Mutations in a Minibinder Against an Acinetobacter baumannii DUF4760 Protein

The target is a DUF4760 domain-containing protein from Acinetobacter baumannii.

Target sequence: GMNFTKLACEELADNPEENDVIMTILNHYEFIASGIFEKALDEEIYKRMKKGILVRDWKTLEPYVMELRRKENRKAIYAETQRLAEKWENDKGPSSKFWRR

Starting binder sequence: EDTAEQRLRRFAEVILDKIEEYEEAEGEEPLSDETLATVILSMASPPSEGFANLEEVAAFVFPSREQLRIFISFVLERRRRRRQ

Predicted starting complex, target first:
Amino acid sequence: GMNFTKLACEELADNPEENDVIMTILNHYEFIASGIFEKALDEEIYKRMKKGILVRDWKTLEPYVMELRRKENRKAIYAETQRLAEKWENDKGPSSKFWRR
Amino acid sequence: EDTAEQRLRRFAEVILDKIEEYEEAEGEEPLSDETLATVILSMASPPSEGFANLEEVAAFVFPSREQLRIFISFVLERRRRRRQ
Repeated sequence: GMNFTKLACEELADNPEENDVIMTILNHYEFIASGIFEKALDEEIYKRMKKGILVRDWKTLEPYVMELRRKENRKAIYAETQRLAEKWENDKGPSSKFWRR
Repeated sequence: EDTAEQRLRRFAEVILDKIEEYEEAEGEEPLSDETLATVILSMASPPSEGFANLEEVAAFVFPSREQLRIFISFVLERRRRRRQ
């Protein structure tokens, strides 16, 4: 499997197709998170569909984002995605998983 | 007390800030209005589904496809005012 810590390090510029896929995913999450925190998008609707996936993807890609922030010296890169993932990870409300049982 | 329009305008401003930050960091020329609108639609869509899932996001996250179009118009108008 892919080693995201290694992918995020000095090899970011050497694999542009993988970086494009990762950035596409993170850009989508950053758009959604920004809208949710500005209260322009409905958090509960998106959360029911995507909570598990978003939290999982953030944990997987966090080393990539941290290296990107370090290399670019920009601490705000994907900050809203991180904020949303951390919020949802700690949320104990009802989920679609509950209803499957 | 914020109106729904005020919230949507702030969201548009936040998204424009992020886009302009990337343009500045990359040394890129500003995107055309058409390209900027396409980029916004791309960001709103889940990556694996393309434009088919834009309508699912719009139906679940934006109240309607019209609201997404209004959002795009707010981003374009705000950028135009900043550049004057």

All structures and binding changes described here are computational predictions rather than experimental observations.

The first mutant carries S42->R, at a position in the binder's second helix that makes no lasting contact with the target. With this mutation, the binder is predicted to bind more strongly. The arginine makes no lasting contact either, so the interface does not explain the gain. This mutant becomes the running best.

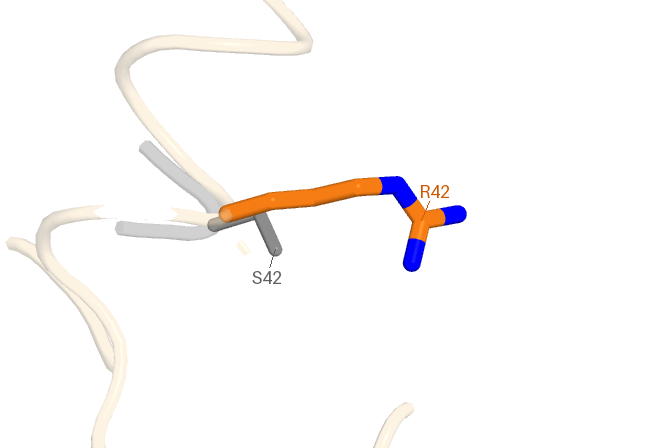
S42->R, with no target residue near enough to draw; in close-ups the old side chain is gray, the new one orange and target residues blue. In every panel, a dashed line is a polar contact in that particular model; only those that persist from model to model count as bonds in the text.

R7->M replaces a first-helix arginine that lies against target K39 and A40 and hydrogen bonds to the K39 backbone. The change is computed to destabilize binding. Methionine still touches both residues but has no side-chain donor, and the lost hydrogen bond probably accounts for the cost.

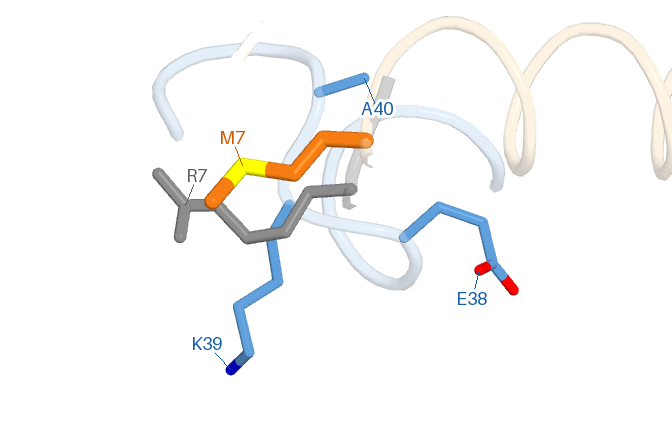
R7->M beside target E38, K39 and A40.

M43->L, A44->W and S45->H alter the end of the second helix and the following loop. Binder M43 and A44 touch target F31, while M43 and S45 form backbone hydrogen bonds to target H28. In the model, this mutant looks like a much worse binder than the running best. The binder shifts: L43 keeps the old contacts and adds target M2 and N27, but W44 only grazes H28 and F31, and H45 loses its bond. Binder P47 and V61 also leave target H28 and I32. Crowding by tryptophan is plausible, though not isolated here.

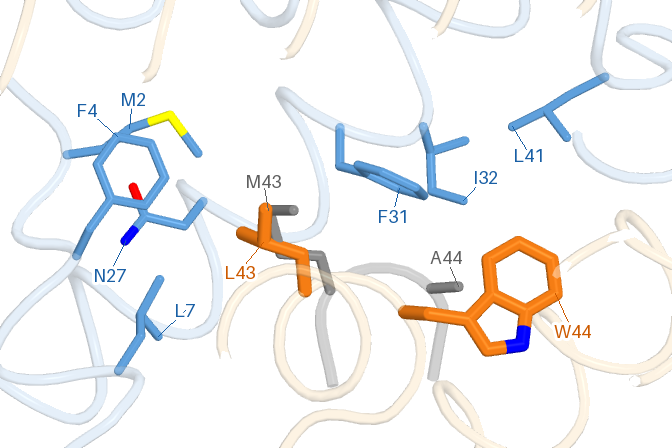
M43->L and A44->W with target M2, F4, L7, N27, F31, I32 and L41.

The next mutant combines L8->K, A44->Y and F60->A. The original residues, in the first, second and third helices, respectively brush target A40, touch F31 and rest on M49. So edited, the binder is expected to bind far less strongly. It cannot be placed reliably on the target, so neither the new contacts nor the responsible mutation can be identified.

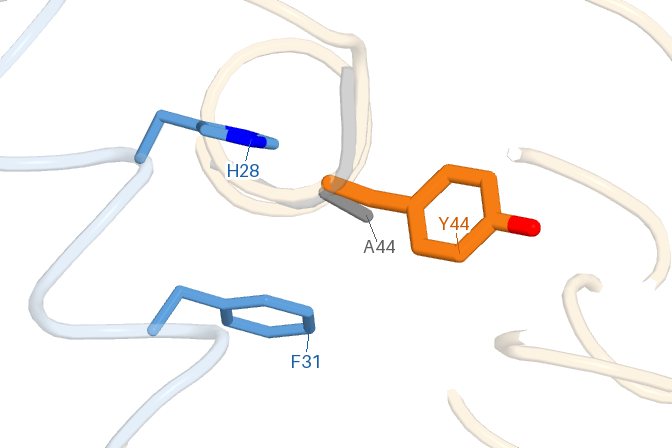
A44->Y near target H28 and F31.

F60->L shrinks the third-helix side chain resting on target M49. The predicted effect on binding is neutral. Leucine makes no persistent target contact, while binder E21 gains a salt bridge to target R74. The M49 contact therefore seems dispensable, although the running best keeps F60.

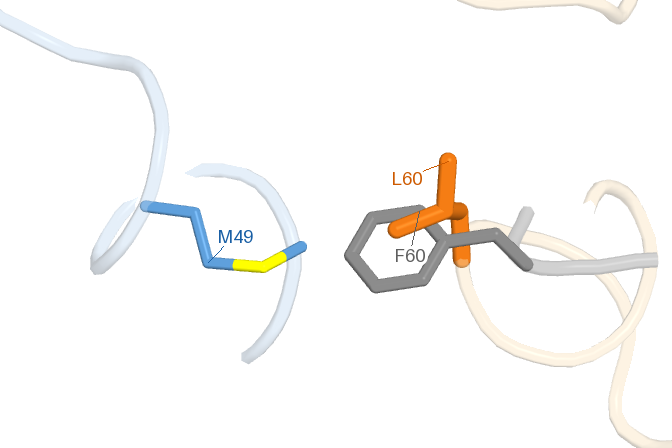
F60->L beside target M49.

A44->K, P46->Y and P47->S change the alanine against target F31 and two loop prolines that touch target H28, with P47 also reaching I25. This mutant is modelled as a much poorer binder than the running best. In a shifted pose, K44 touches F31 and forms a backbone hydrogen bond to H28, and Y46 spreads over target T24, I25 and H28. S47 loses contact, however, and binder V61 leaves target I32. Removing the prolines may loosen the loop, but the lysine could equally be responsible.

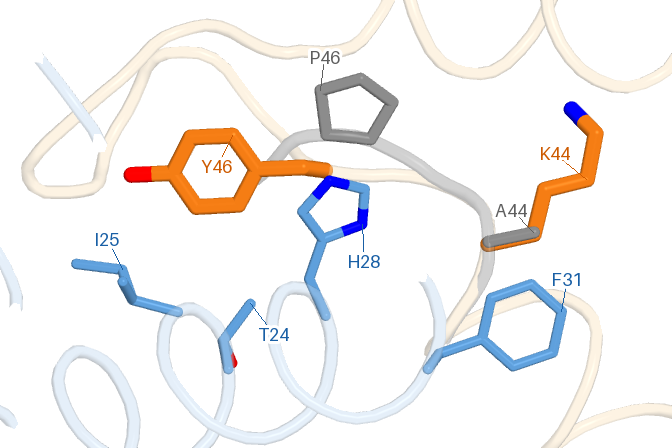
P46->Y and A44->K with target T24, I25, H28 and F31.

I15->F, P47->T and F62->Y replace a first-helix residue on target F31, the proline on I25 and H28, and a loop residue on F31 and L41. Together they are predicted to weaken binding greatly. The binder moves, with F15 staying on F31 and T47 just skimming target T24. Y62 leaves F31 to lie along target L41, D42 and I45, hydrogen bonding to the D42 backbone. The new bond may be poor compensation for the nonpolar contacts given up.

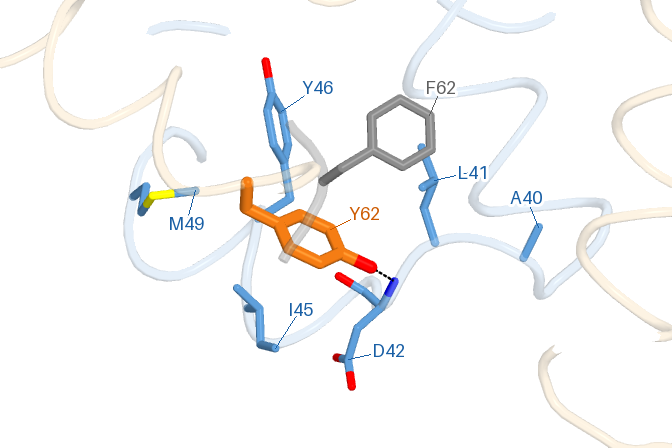
F62->Y, with the old binder overlaid on the new pose, among target A40, L41, D42, I45, Y46 and M49.

R10->V, K18->A and I40->P replace first-helix residues that form salt bridges with target E38 and E30, respectively, and a second-helix residue that grazes target F31. The computed result is strongly destabilizing for binding. The pose changes and both salt bridges vanish, leaving V10 scarcely touching E38, A18 against target F4, and P40 still grazing F31. Lost charge pairing and distortion of the helix by proline could both contribute.

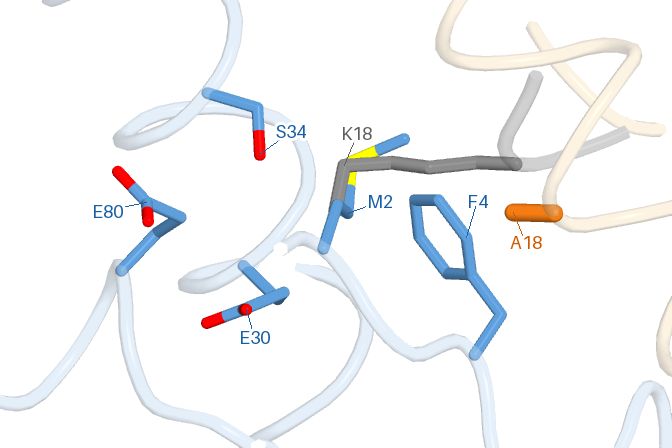
K18->A with target M2, F4, E30, S34 and E80.

A44->T alone enlarges the alanine against target F31. The mutant looks, by prediction, like a far worse binder than the running best. Threonine still touches F31, but the binder shifts and its F62 loses target L41. There seems to be little room here, an inference consistent with the mutants containing tryptophan, tyrosine or lysine at this position.

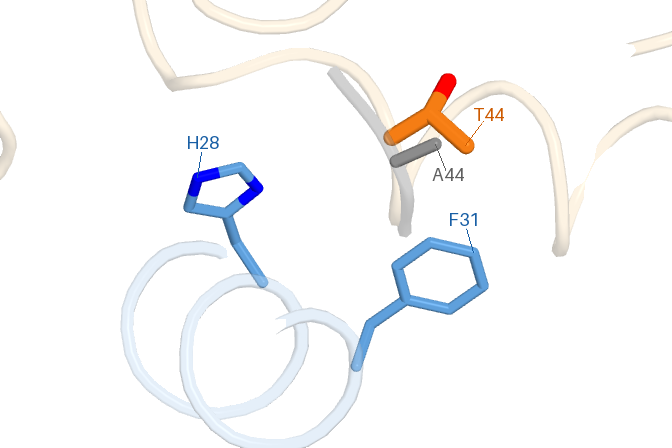
A44->T beside target H28 and F31.

F11->Q replaces a first-helix ring nestled among target F31, S34, G35, A40 and L41. With glutamine here, the binder is expected to bind much less strongly. Q11 retains S34, G35 and A40 and hydrogen bonds to the F31 backbone, but no longer packs against F31 or L41. A polar amide is probably a poor fit for this largely nonpolar pocket.

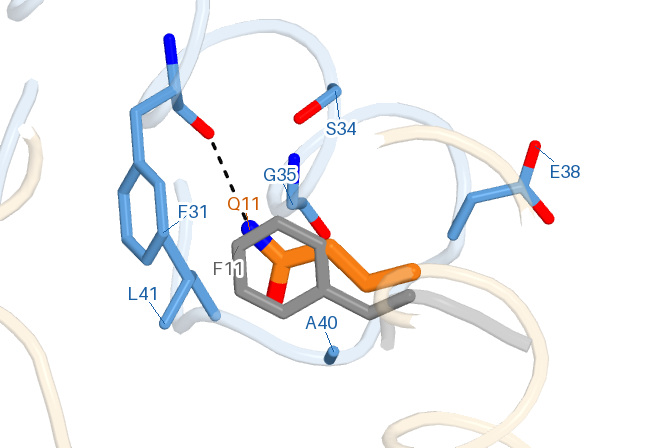
F11->Q among target F31, S34, G35, E38, A40 and L41.

R7->P, M43->G and F71->W change the arginine bonded to the target K39 backbone and two residues touching target F31, one of them, F71, in the fourth helix. The combination is computed to be highly destabilizing for binding. P7 stays against K39 and A40 without the hydrogen bond, G43 keeps its backbone bond to H28 but loses F31, and W71 remains on F31. These losses, and the poor helix propensity of proline and glycine, may outweigh the contacts gained by binder L8, E21 and I40.

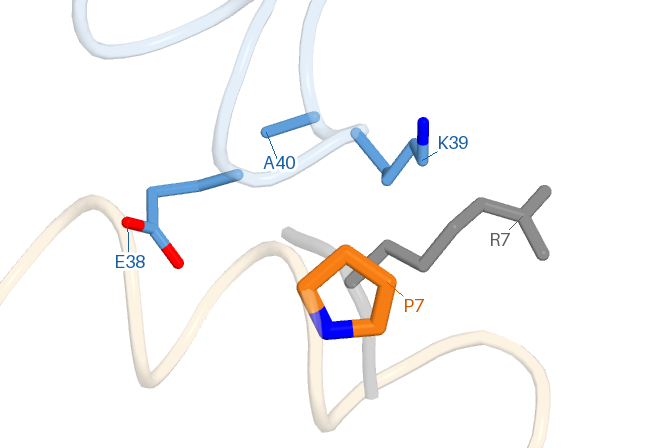
R7->P beside target E38, K39 and A40.

L8->R places a charge in the first helix, where leucine only brushes target A40. The modelled mutant appears a much worse binder than the running best. Arginine brushes A40 too, so the contacts offer no explanation. Leucine may support the binder's own fold, which would also fit the earlier mutant containing L8->K.

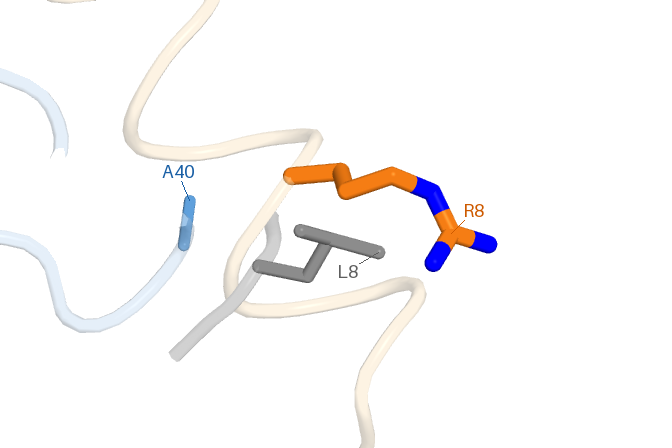
L8->R near target A40.

S45->E changes the loop serine that forms a backbone hydrogen bond to target H28. So edited, the binder is predicted to bind less strongly. The bond survives, but the pose shifts. The loop may accommodate a larger side chain poorly, as the mutant containing histidine here also hints.

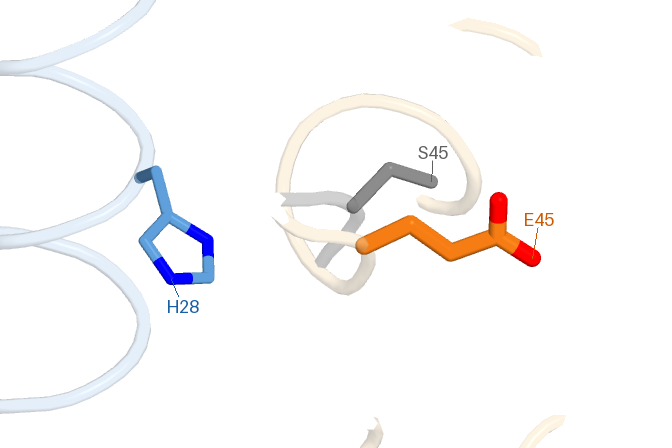
S45->E beside target H28.

F11->L substitutes an aliphatic side chain for the ring among target F31, S34, G35, A40 and L41. The predicted effect on binding is severely destabilizing. Like glutamine, leucine keeps S34, G35 and A40 but loses the packing against F31 and L41. Hydrophobicity alone thus seems insufficient, and the pocket probably needs the reach and flat face of the ring.

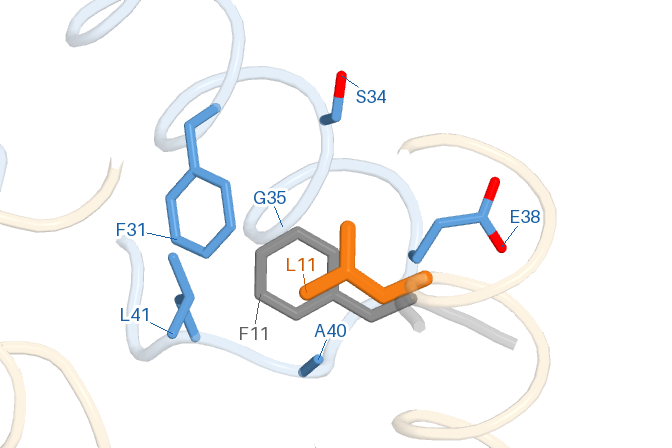
F11->L among target F31, S34, G35, E38, A40 and L41.

E24->A, L31->Y and F51->E alter one first-helix position and two loop positions of the binder, none in sustained contact with the target. In the model, this mutant looks like a better binder than the running best. The new residues also stay clear of the target, so any benefit is presumably indirect and cannot be assigned to one mutation. All three join S42->R in the new running best.

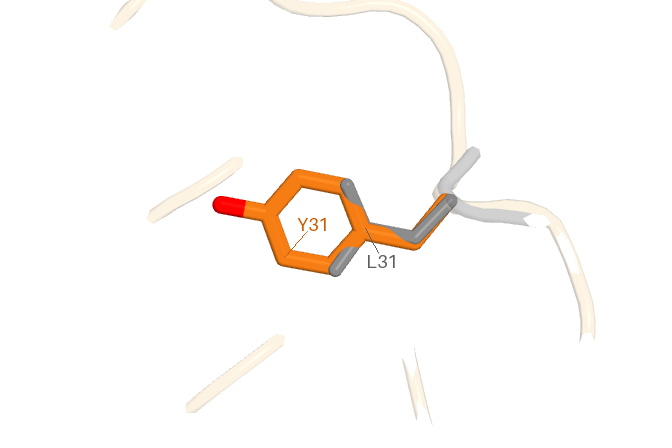
Binder L31->Y, with no target residue near enough to draw.

E21->Q neutralizes the first-helix glutamate that forms a salt bridge with target R74. With this mutation, the binder is expected to bind about as strongly. Glutamine only grazes R74, suggesting that the bridge, which comes and goes among the mutants, contributes little. The running best retains E21.

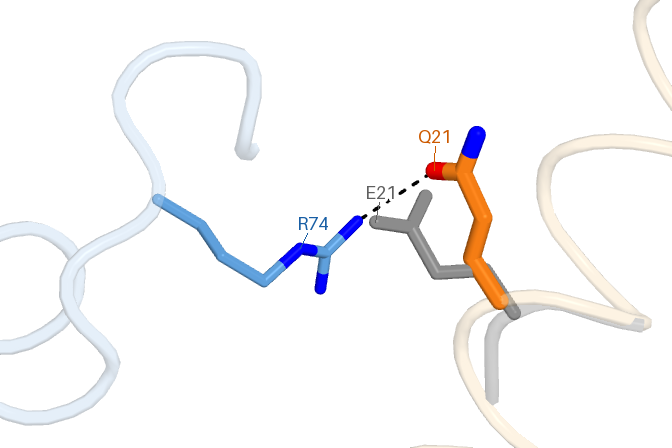
E21->Q beside target R74.

F11->I, V14->A and M43->R replace the ring in the pocket beside target F31, a first-helix valine against target E38, and the methionine contacting H28 and F31. The combination is computed to destabilize binding greatly. No dependable bound arrangement emerges. Losing F11 could suffice, given the single mutants, but the other mutations may contribute.

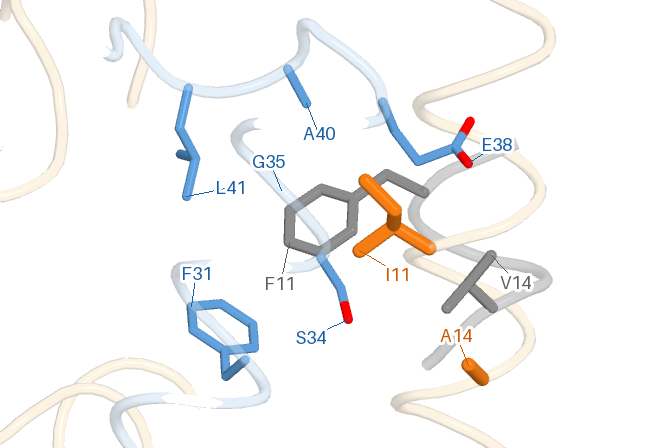
F11->I and V14->A with target F31, S34, G35, E38, A40 and L41.

The best design overall carries S42->R, E24->A, L31->Y and F51->E. It has a confidently modelled interface and is predicted to bind more strongly than the starting binder, although none of these residues steadily touches the target.

Final binder sequence: EDTAEQRLRRFAEVILDKIEEYEAAEGEEPYSDETLATVILRMASPPSEGEANLEEVAAFVFPSREQLRIFISFVLERRRRRRQ

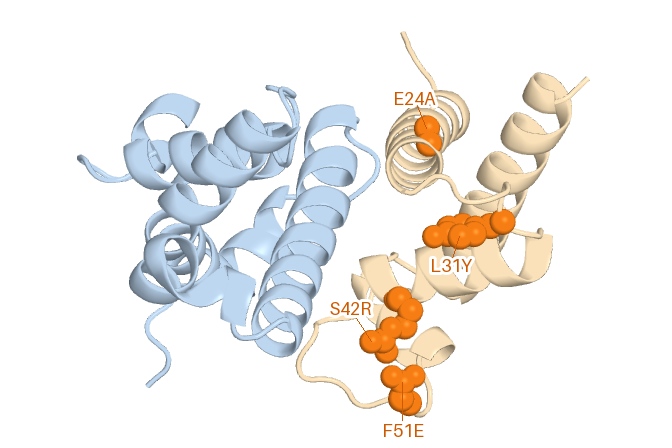
The final complex, with the target pale blue, the binder pale orange and side chains that differ from the start as orange spheres.

For this target, the predictions favor a nonpolar surface gathered around its F31 and L41. The clearest needs are an aromatic ring at binder position 11, where neither leucine nor glutamine substitutes, and a small residue at 44, where even threonine is costly. Binder I15, M43, V61, F62 and F71 complete this surface, and the S45, P46 and P47 loop covers target H28 and I25. Of these residues only S45 is tested alone, and serine is preferred to glutamate.

Around this core, the predictions favor a hydrogen bond donor such as arginine at binder position 7, facing the target K39 backbone, and leucine rather than a positive charge at 8. Basic residues at 10 and 18 complement target E38 and E30, though their individual worth is unresolved. Binder F60 and E21 tolerate conservative replacement. Changes to avoid are those that shrink the ring at 11 or crowd the approach to target H28 and F31, while the only predicted gains come from positions outside the interface.